# Computed effects of binder mutations at the helix and strand surface of a bacterial dehydrogenase

## Sequences and binding site

The target was a dehydrogenase from Bacteria, possibly a single domain of it, and the binder was a 69-residue minibinder.

Target sequence: MTPYVVSKGGIGQLTNVMAISLAPQGIRVNAIGPGTILTEMSRKTSMADPATREKVLSRTPLGRAGEPEEIASVAVFLATDDSSYITGQTIFPDGGRLGLNYTVPVV

Starting binder sequence: PYSPIIIVRYGGQPVALIVDDGDDDDDEVARAALAALPDRVDDVKVYEVPTRDVSAERLVRVIREAFGL

Structure prediction before any mutation:
Amino acid sequence: MTPYVVSKGGIGQLTNVMAISLAPQGIRVNAIGPGTILTEMSRKTSMADPATREKVLSRTPLGRAGEPEEIASVAVFLATDDSSYITGQTIFPDGGRLGLNYTVPVV
Amino acid sequence: PYSPIIIVRYGGQPVALIVDDGDDDDDEVARAALAALPDRVDDVKVYEVPTRDVSAERLVRVIREAFGL
């Protein structure tokens, strides 16, 4: 099983520990781990090369990179009372990539 | 991989933290996403935290300071 986020490993556990510590004060703590996002840099590099783009998208069930605005929308949700009963969680807006690595069917 | 974003909420005050490992390419998504927050969430504060300073105790301290606790 290939690690999803290598350079930021443990952020989910850290987020959970902080949320538990701060919950008695009415403070919620959550995290976002983005998947492949279409930025000015990725548009010019990995997403411009057909072979690299196919490799990335073949591991992304939604069949596309996400947009920065799609990460921002998650941040807004977590920053407002719409998520009032959510704390200690990490959300991965990744087009389904993380779930694919866990449950890939053999075809 | 892109830098994770930590979102904190206390009362009506949101705070966003970027865990910064010194690689601007890793932060690009987080910075782009957080640039939209002030238009959609009032009074959001954004802090950058170096990876070397990432611990539960230090981040809890940053969060408490942001809320005056």

The site on the target combined a strand (Arg28 to Ile32), the helices on either side of it, and nearby loops. One helical face offered Ile11, Leu14, Met18 and Leu22; another offered Ile71, Ala72, Ala75, Val76 and Leu78. The loops contributed Pro34 to Ile37 and Thr39, with Thr80 and Asp81 at another edge.

The binder laid its first strand along the target strand. The backbones of binder Ile5, Ile7 and Arg9 hydrogen-bonded with target Ile32, Asn30 and Arg28, so the two strands ran in opposite directions. Binder helix 1 (Glu28 to Ala36) lay near the target's Pro34 to Thr39 loop and the Pro68 to Ala72 region, while binder helix 2 (Ala56 to Phe67) lay against Leu14, Met18 and Leu22.

All structures here are models, and each effect was called from a structure prediction model's interface score, with no laboratory measurement behind it. Each variant was compared with the running best, which at first was the starting design.

## Leu37Gly

Leu37 sat in the loop after binder helix 1, where its side chain rested on target Ala75 and Val76. The mutation to Gly removed that side chain entirely.

The variant was strongly disfavored by the calculation, and the starting design remained the running best. The model gave no reliable placement for Gly37, so its new contacts could not be read. The likely reason is the loss of a greasy side chain from a nonpolar patch, perhaps along with the extra flexibility that Gly gives a loop.

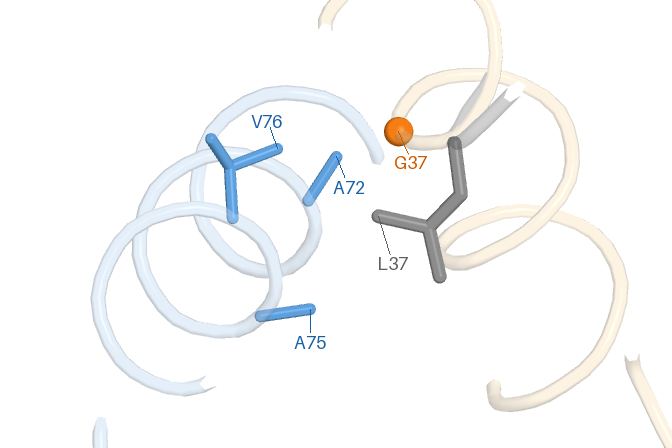
Close-up of Leu37Gly, with the old side chain in gray, the new one in orange and target residues Ala72, Ala75 and Val76 in blue. The close-ups each come from a single predicted structure, whose polar contacts are dashed; the description keeps to bonds found in a majority of the models.

## Leu59Asp

Leu59, on binder helix 2, contacted target Leu14 and Met18. The mutation replaced a nonpolar side chain with a shorter, negatively charged one.

The calculation found no clear change in predicted binding, and the running best was kept. Asp59 still touched Met18 but not Leu14, and the whole pose moved. Tyr10 gained contacts with target Thr80 and Asp81, while the backbone hydrogen bond between Ile5 and Ile32 was lost. A charge beside Leu14 and Met18 would normally be costly, and the contacts do not explain why it appeared neutral here.

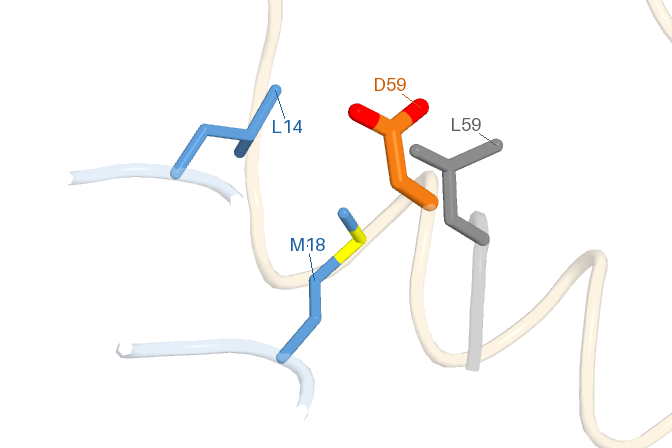
Close-up of Leu59Asp with target residues Leu14 and Met18.

## Phe67Asn

Phe67, near the end of binder helix 2, made only marginal contact with target Ile27. The mutation exchanged its aromatic ring for a small polar side chain.

Predicted binding was essentially unchanged, so the running best stayed in place. Asn67 had no lasting contact with the target, and the pose shifted, bringing Pro14 against Ile27 and Val15 against Arg28 and Ala79. The small effect probably reflects how little Phe67 had contributed at the interface.

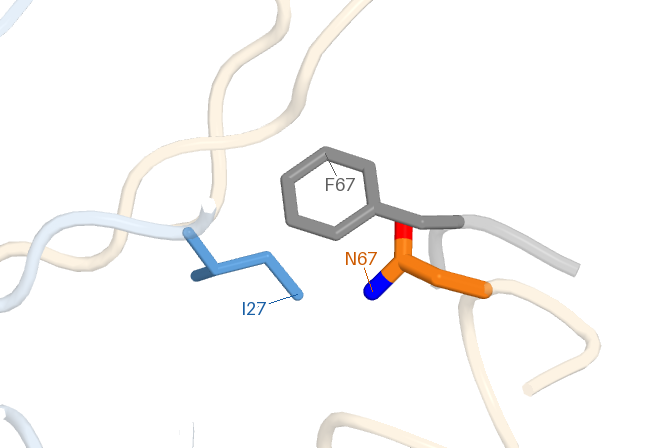
Close-up of Phe67Asn with target residue Ile27.

## Asp21Val

Asp21 lay in a binder loop and formed a salt bridge with target Lys8. The mutation to Val took away the negative charge and left a nonpolar side chain.

By the model, the variant was about as likely to bind as the running best, which was not replaced. Val21 made no steady contact with the target. The pose moved too, and the backbone of Ala16 formed a hydrogen bond with that of Arg28. The salt bridge with Lys8 therefore seems to have added little to the prediction, although the shift prevents a clean comparison.

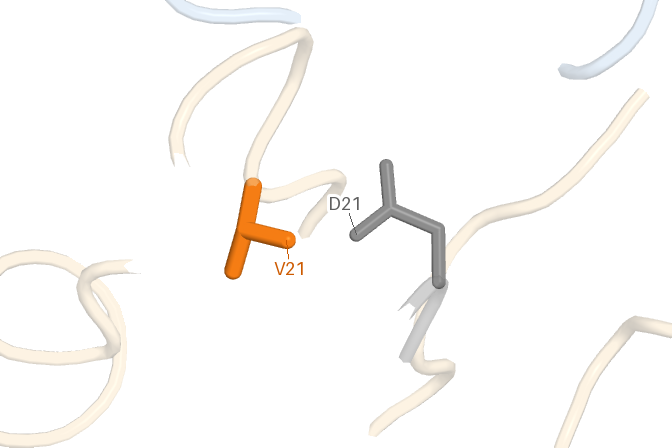
Close-up of Asp21Val, with the old binder laid onto the new pose; no target residue is close enough to be drawn.

## Ser55Thr

Ser55 sat in the loop just before binder helix 2, at the margin of contact with target Leu14. The mutation to Thr kept the hydroxyl group and added a methyl group.

The variant was favored by the calculation and became the running best. Thr55 touched Leu14 as lightly as Ser55 had. Elsewhere, the side-chain contact of Ile5 with Ile32 and the hydrogen bond of Arg40 to Ser73 were no longer seen. The listed contacts do not account for the gain.

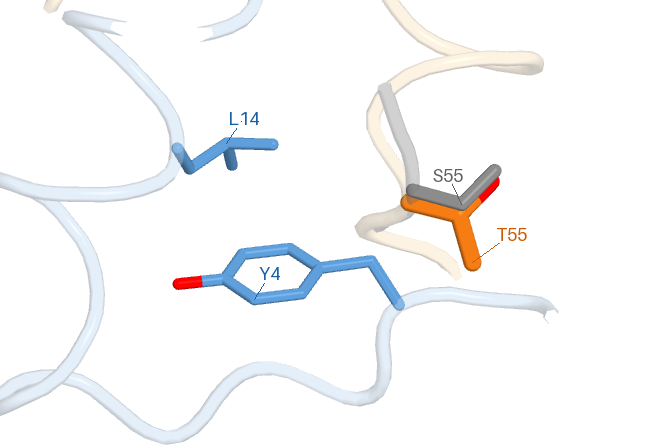
Close-up of Ser55Thr with target residues Tyr4 and Leu14.

## Arg9Glu

Arg9, on binder strand 1, paired through its backbone with target Arg28. Its side chain formed a salt bridge with target Asp81 and reached Ala79 and Thr80, but its positive charge also lay close to that of Arg28. The mutation to Glu reversed the charge.

Predicted binding was stronger, and this variant, which also carried Ser55Thr, became the running best. The backbone pairing was kept, and Glu9 formed a salt bridge with Arg28. In exchange, the bridge to Asp81 was lost and two negative charges now sat near each other. The likely benefit was that a repulsion with Arg28 became an attraction, which seems to have outweighed the cost at Asp81.

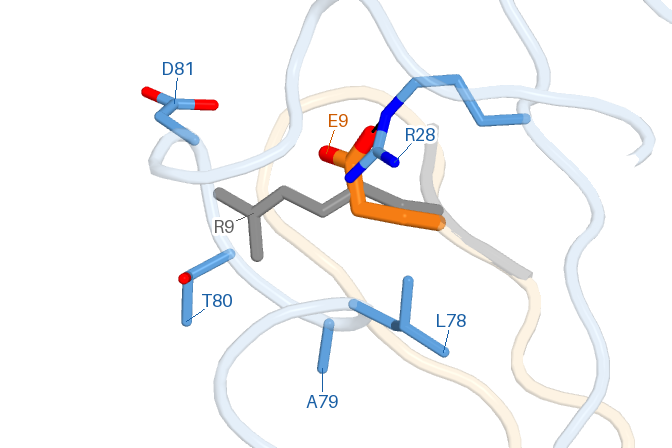
Close-up of Arg9Glu with target residues Arg28, Leu78, Ala79, Thr80 and Asp81.

## Phe67Asp

In the new running best, Phe67 rested on target Ile27. This mutation put a small, negatively charged side chain at the same helix 2 position.

The predicted effect was neutral, and the running best was retained. Asp67 had no steady target contact. Ala36 gained contacts with Pro68 and Glu69, while Ile6 lost Ile11 and Met18. As with Asn at this position, the result suggests that the aromatic ring was not essential to the predicted interface.

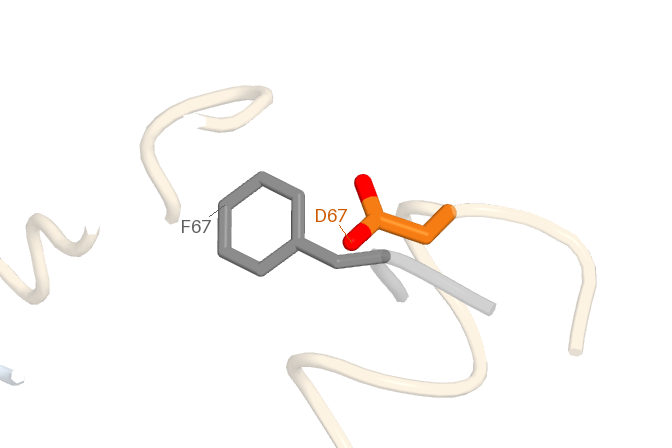
Close-up of Phe67Asp, with the old binder laid onto the new pose; no target residue is close enough to be drawn.

## Ala33Ile

Ala33 was on the target-facing side of binder helix 1, against Ile71. The mutation to Ile kept the position nonpolar but made it considerably bulkier.

The variant was disfavored by the calculation and was not carried forward. Ile33 touched Ala72 and Ala75 instead of Ile71, within a different overall pose. A likely reason is that the space beside the target helix suited a small side chain, and the extra bulk pushed the binder out of its earlier placement.

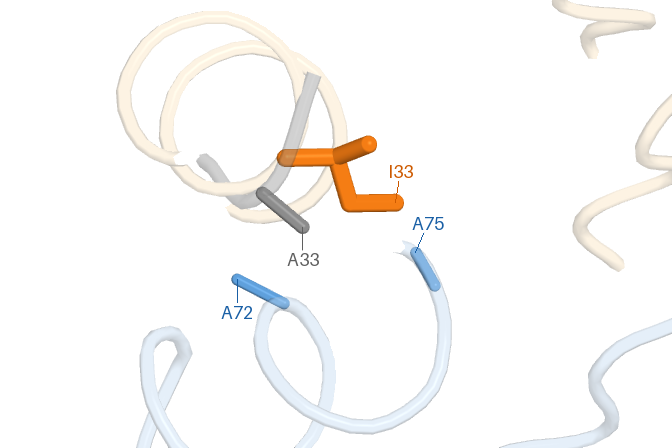
Close-up of Ala33Ile, with the old binder laid onto the new pose and target residues Ala72 and Ala75 drawn.

## Ile5Gln

Ile5, on binder strand 1, hydrogen-bonded through its backbone with target Ile32. The mutation left the backbone in place but gave the position a polar side chain.

The variant was less likely to bind, by the model, and the running best stood. Gln5 kept the backbone hydrogen bond, so that bond cannot explain the loss. The polar amide was probably a poor match for the nonpolar surroundings near Ile32.

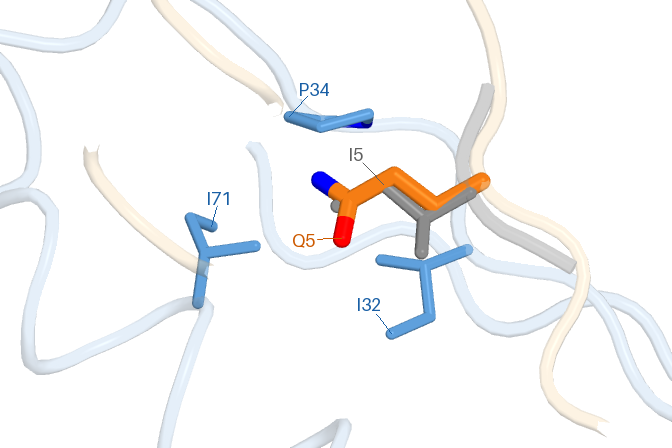
Close-up of Ile5Gln with target residues Ile32, Pro34 and Ile71.

## Ile63Trp

Ile63, on binder helix 2, contacted target Leu22 and Ile27. The mutation brought in a much larger aromatic side chain.

The change was expected to reduce affinity, and the running best was unchanged. Trp63 reached Met18, Leu22 and Val29 but no longer Ile27, and neighboring Arg64 lost its hydrogen bond to Gln25. More contact did not mean a better prediction, probably because the bulky ring disturbed the surrounding fit.

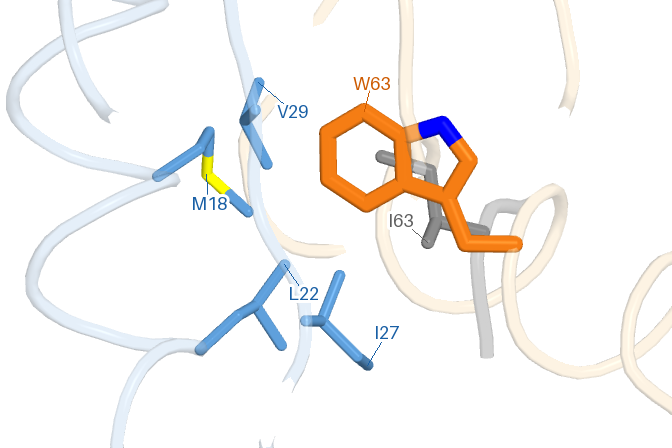
Close-up of Ile63Trp with target residues Met18, Leu22, Ile27 and Val29.

## Ile6Met

Ile6, on binder strand 1, contacted target Ile11 and Met18. The mutation to Met kept the side chain nonpolar but replaced a branched shape with a longer, more flexible one.

Predicted binding was weaker, and the variant was set aside. Met6 made no steady contact with the target, and in the shifted pose the backbone hydrogen bond between Ile5 and Ile32 was missing. The compact, branched side chain of Ile probably suited this spot better, though the movement of the whole binder blurs the local cause.

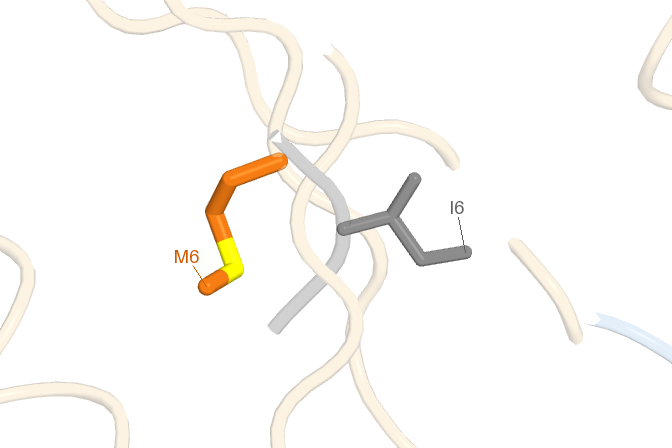
Close-up of Ile6Met, with the old binder laid onto the new pose; no target residue is close enough to be drawn.

## Glu9Asp

Glu9, introduced earlier, held its salt bridge with target Arg28 while lying near the like charge of Asp81. The mutation to Asp kept the negative charge on a shorter side chain.

The calculation showed no meaningful difference, so Glu9 was retained. Asp9 preserved the backbone pairing, the salt bridge with Arg28 and the contact with Ala79, and was no longer listed close to Asp81. Keeping the negative charge opposite Arg28 probably explains the similar result.

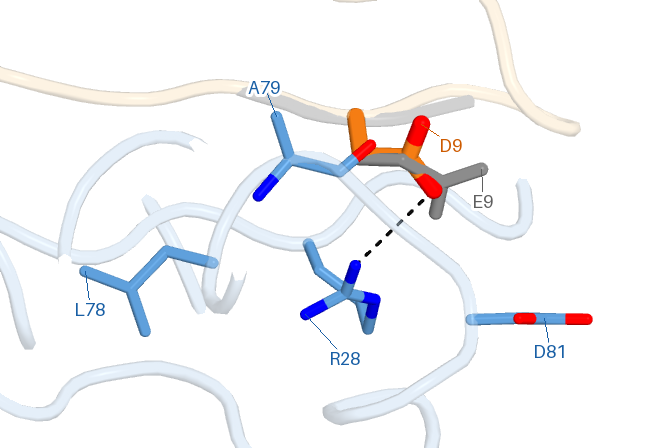
Close-up of Glu9Asp with target residues Arg28, Leu78, Ala79 and Asp81.

## Ile5Arg

Here the residue paired with target Ile32 was changed from Ile to Arg, a long side chain with a positive charge.

The predicted effect was strongly negative, and the running best was kept. Arg5 retained the backbone hydrogen bond with Ile32, but the hydrogen bond of Glu28 to Thr39 and the contact of Val29 with Pro34 disappeared. A charged side chain was probably ill suited to this largely nonpolar area.

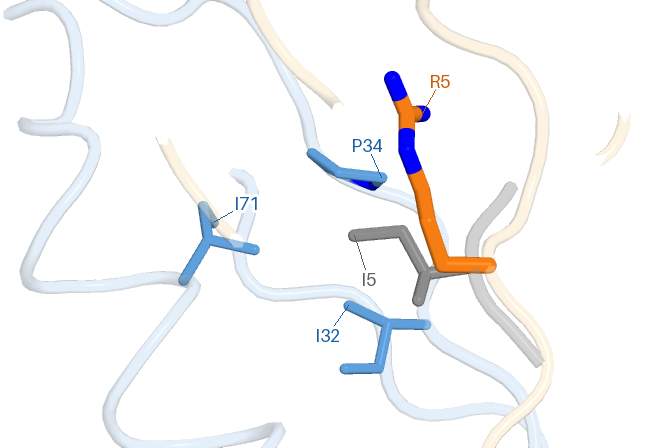
Close-up of Ile5Arg with target residues Ile32, Pro34 and Ile71.

## Arg40Ala

Arg40, in the loop after binder helix 1, hydrogen-bonded to target Ser73 and lay against Val76. The mutation to Ala cut away the long, charged part of the side chain.

The variant was disfavored by the calculation and was dropped. Ala40 still touched Val76 but could not replace the hydrogen bond to Ser73, and the pose shifted. Loss of that polar contact may have contributed, but it is not a full explanation, since Ser55Thr had been favored even though the same bond was absent.

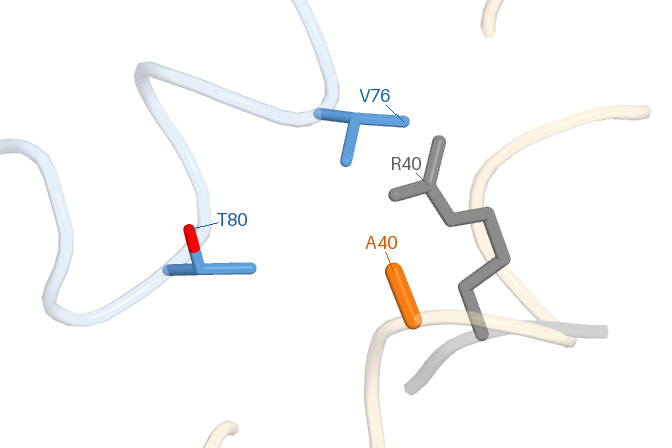
Close-up of Arg40Ala, with the old binder laid onto the new pose and target residues Val76 and Thr80 drawn.

## Ile5Leu

This mutation exchanged Ile5 for Leu, a nonpolar side chain of the same size but a different shape. Ile5 had been held by its backbone hydrogen bond with target Ile32, without a listed side-chain contact in the running best.

The change was expected to enhance affinity, and the variant became the running best, now carrying Ser55Thr/Arg9Glu/Ile5Leu. Leu5 kept the backbone bond and also placed its side chain against Ile32. Ala36 gained Pro68 and Glu69, while Leu37 moved from Ala75 and Val76 to Ala72. The added nonpolar contact with Ile32 is the likeliest local reason.

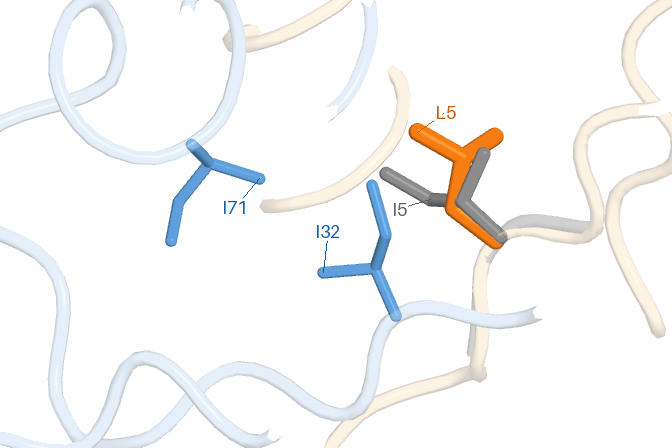
Close-up of Ile5Leu with target residues Ile32 and Ile71.

## Tyr2His

Tyr2, near the start of the binder, rested on target Gly35 and Thr36. The mutation to His substituted a smaller, more polar ring.

Predicted binding was weaker, and the running best was not replaced. His2 had no steady target contact, and the hydrogen bond from the Glu28 side chain to the backbone of Met41 was lost. The larger Tyr ring probably covered this loop better.

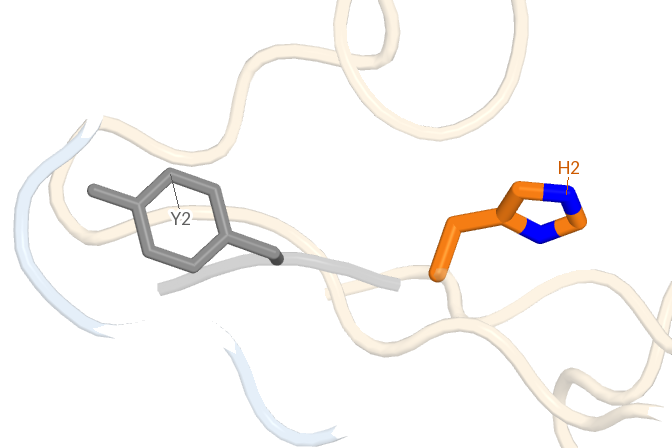
Close-up of Tyr2His, with the old binder laid onto the new pose; no target residue is close enough to be drawn.

## The overall best design

The overall best was the Ser55Thr/Arg9Glu/Ile5Leu variant. It was strongly favored by the calculation over the starting design, and its interface was predicted with confidence.

Final binder sequence: PYSPLIIVEYGGQPVALIVDDGDDDDDEVARAALAALPDRVDDVKVYEVPTRDVTAERLVRVIREAFGL

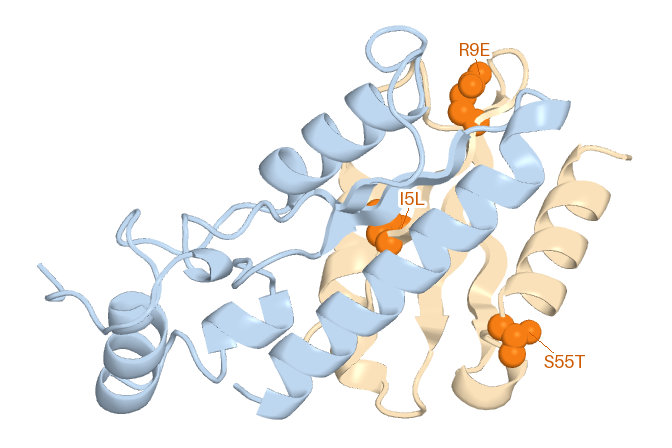
The whole final complex, with the target in pale blue, the binder in pale orange and the side chains that differ from the start shown as orange spheres.

## What this target wants from a binder

The predictions favor a binder strand that pairs with target residues Arg28 to Ile32 and carries side chains matched to each neighbor. At position 5, beside Ile32, they favor a nonpolar residue: Leu was preferred to Ile, Gln was worse than Ile, and Arg was much worse, although all four kept the backbone hydrogen bond. Pairing alone was not enough. At position 9, facing Arg28, a negative charge was favored over a positive one, and Glu and Asp performed alike. At position 6, near Ile11 and Met18, Ile was preferred to Met.

Around the strand, fit mattered as much as greasiness. The predictions favor small Ala at position 33 over Ile, and mid-sized Ile at position 63 over Trp, so added bulk at either place is best avoided. Leu37 should not be reduced to Gly, and Tyr2 was preferred to His over the Gly35 and Thr36 loop. Arg40 was preferred to Ala, though its hydrogen bond to Ser73 does not settle why. Thr55 was preferred to Ser for reasons the contacts do not show.

Other positions appeared more forgiving. Phe67 could become Asn or Asp, and Asp21 could become Val, with little predicted change. Leu59Asp also looked neutral, but its shifted pose and the nonpolar residues nearby make that a weak basis for placing charge there. In this set, the clearest predicted gains with a readable cause came from matching charge at Arg28 and nonpolar contact at Ile32.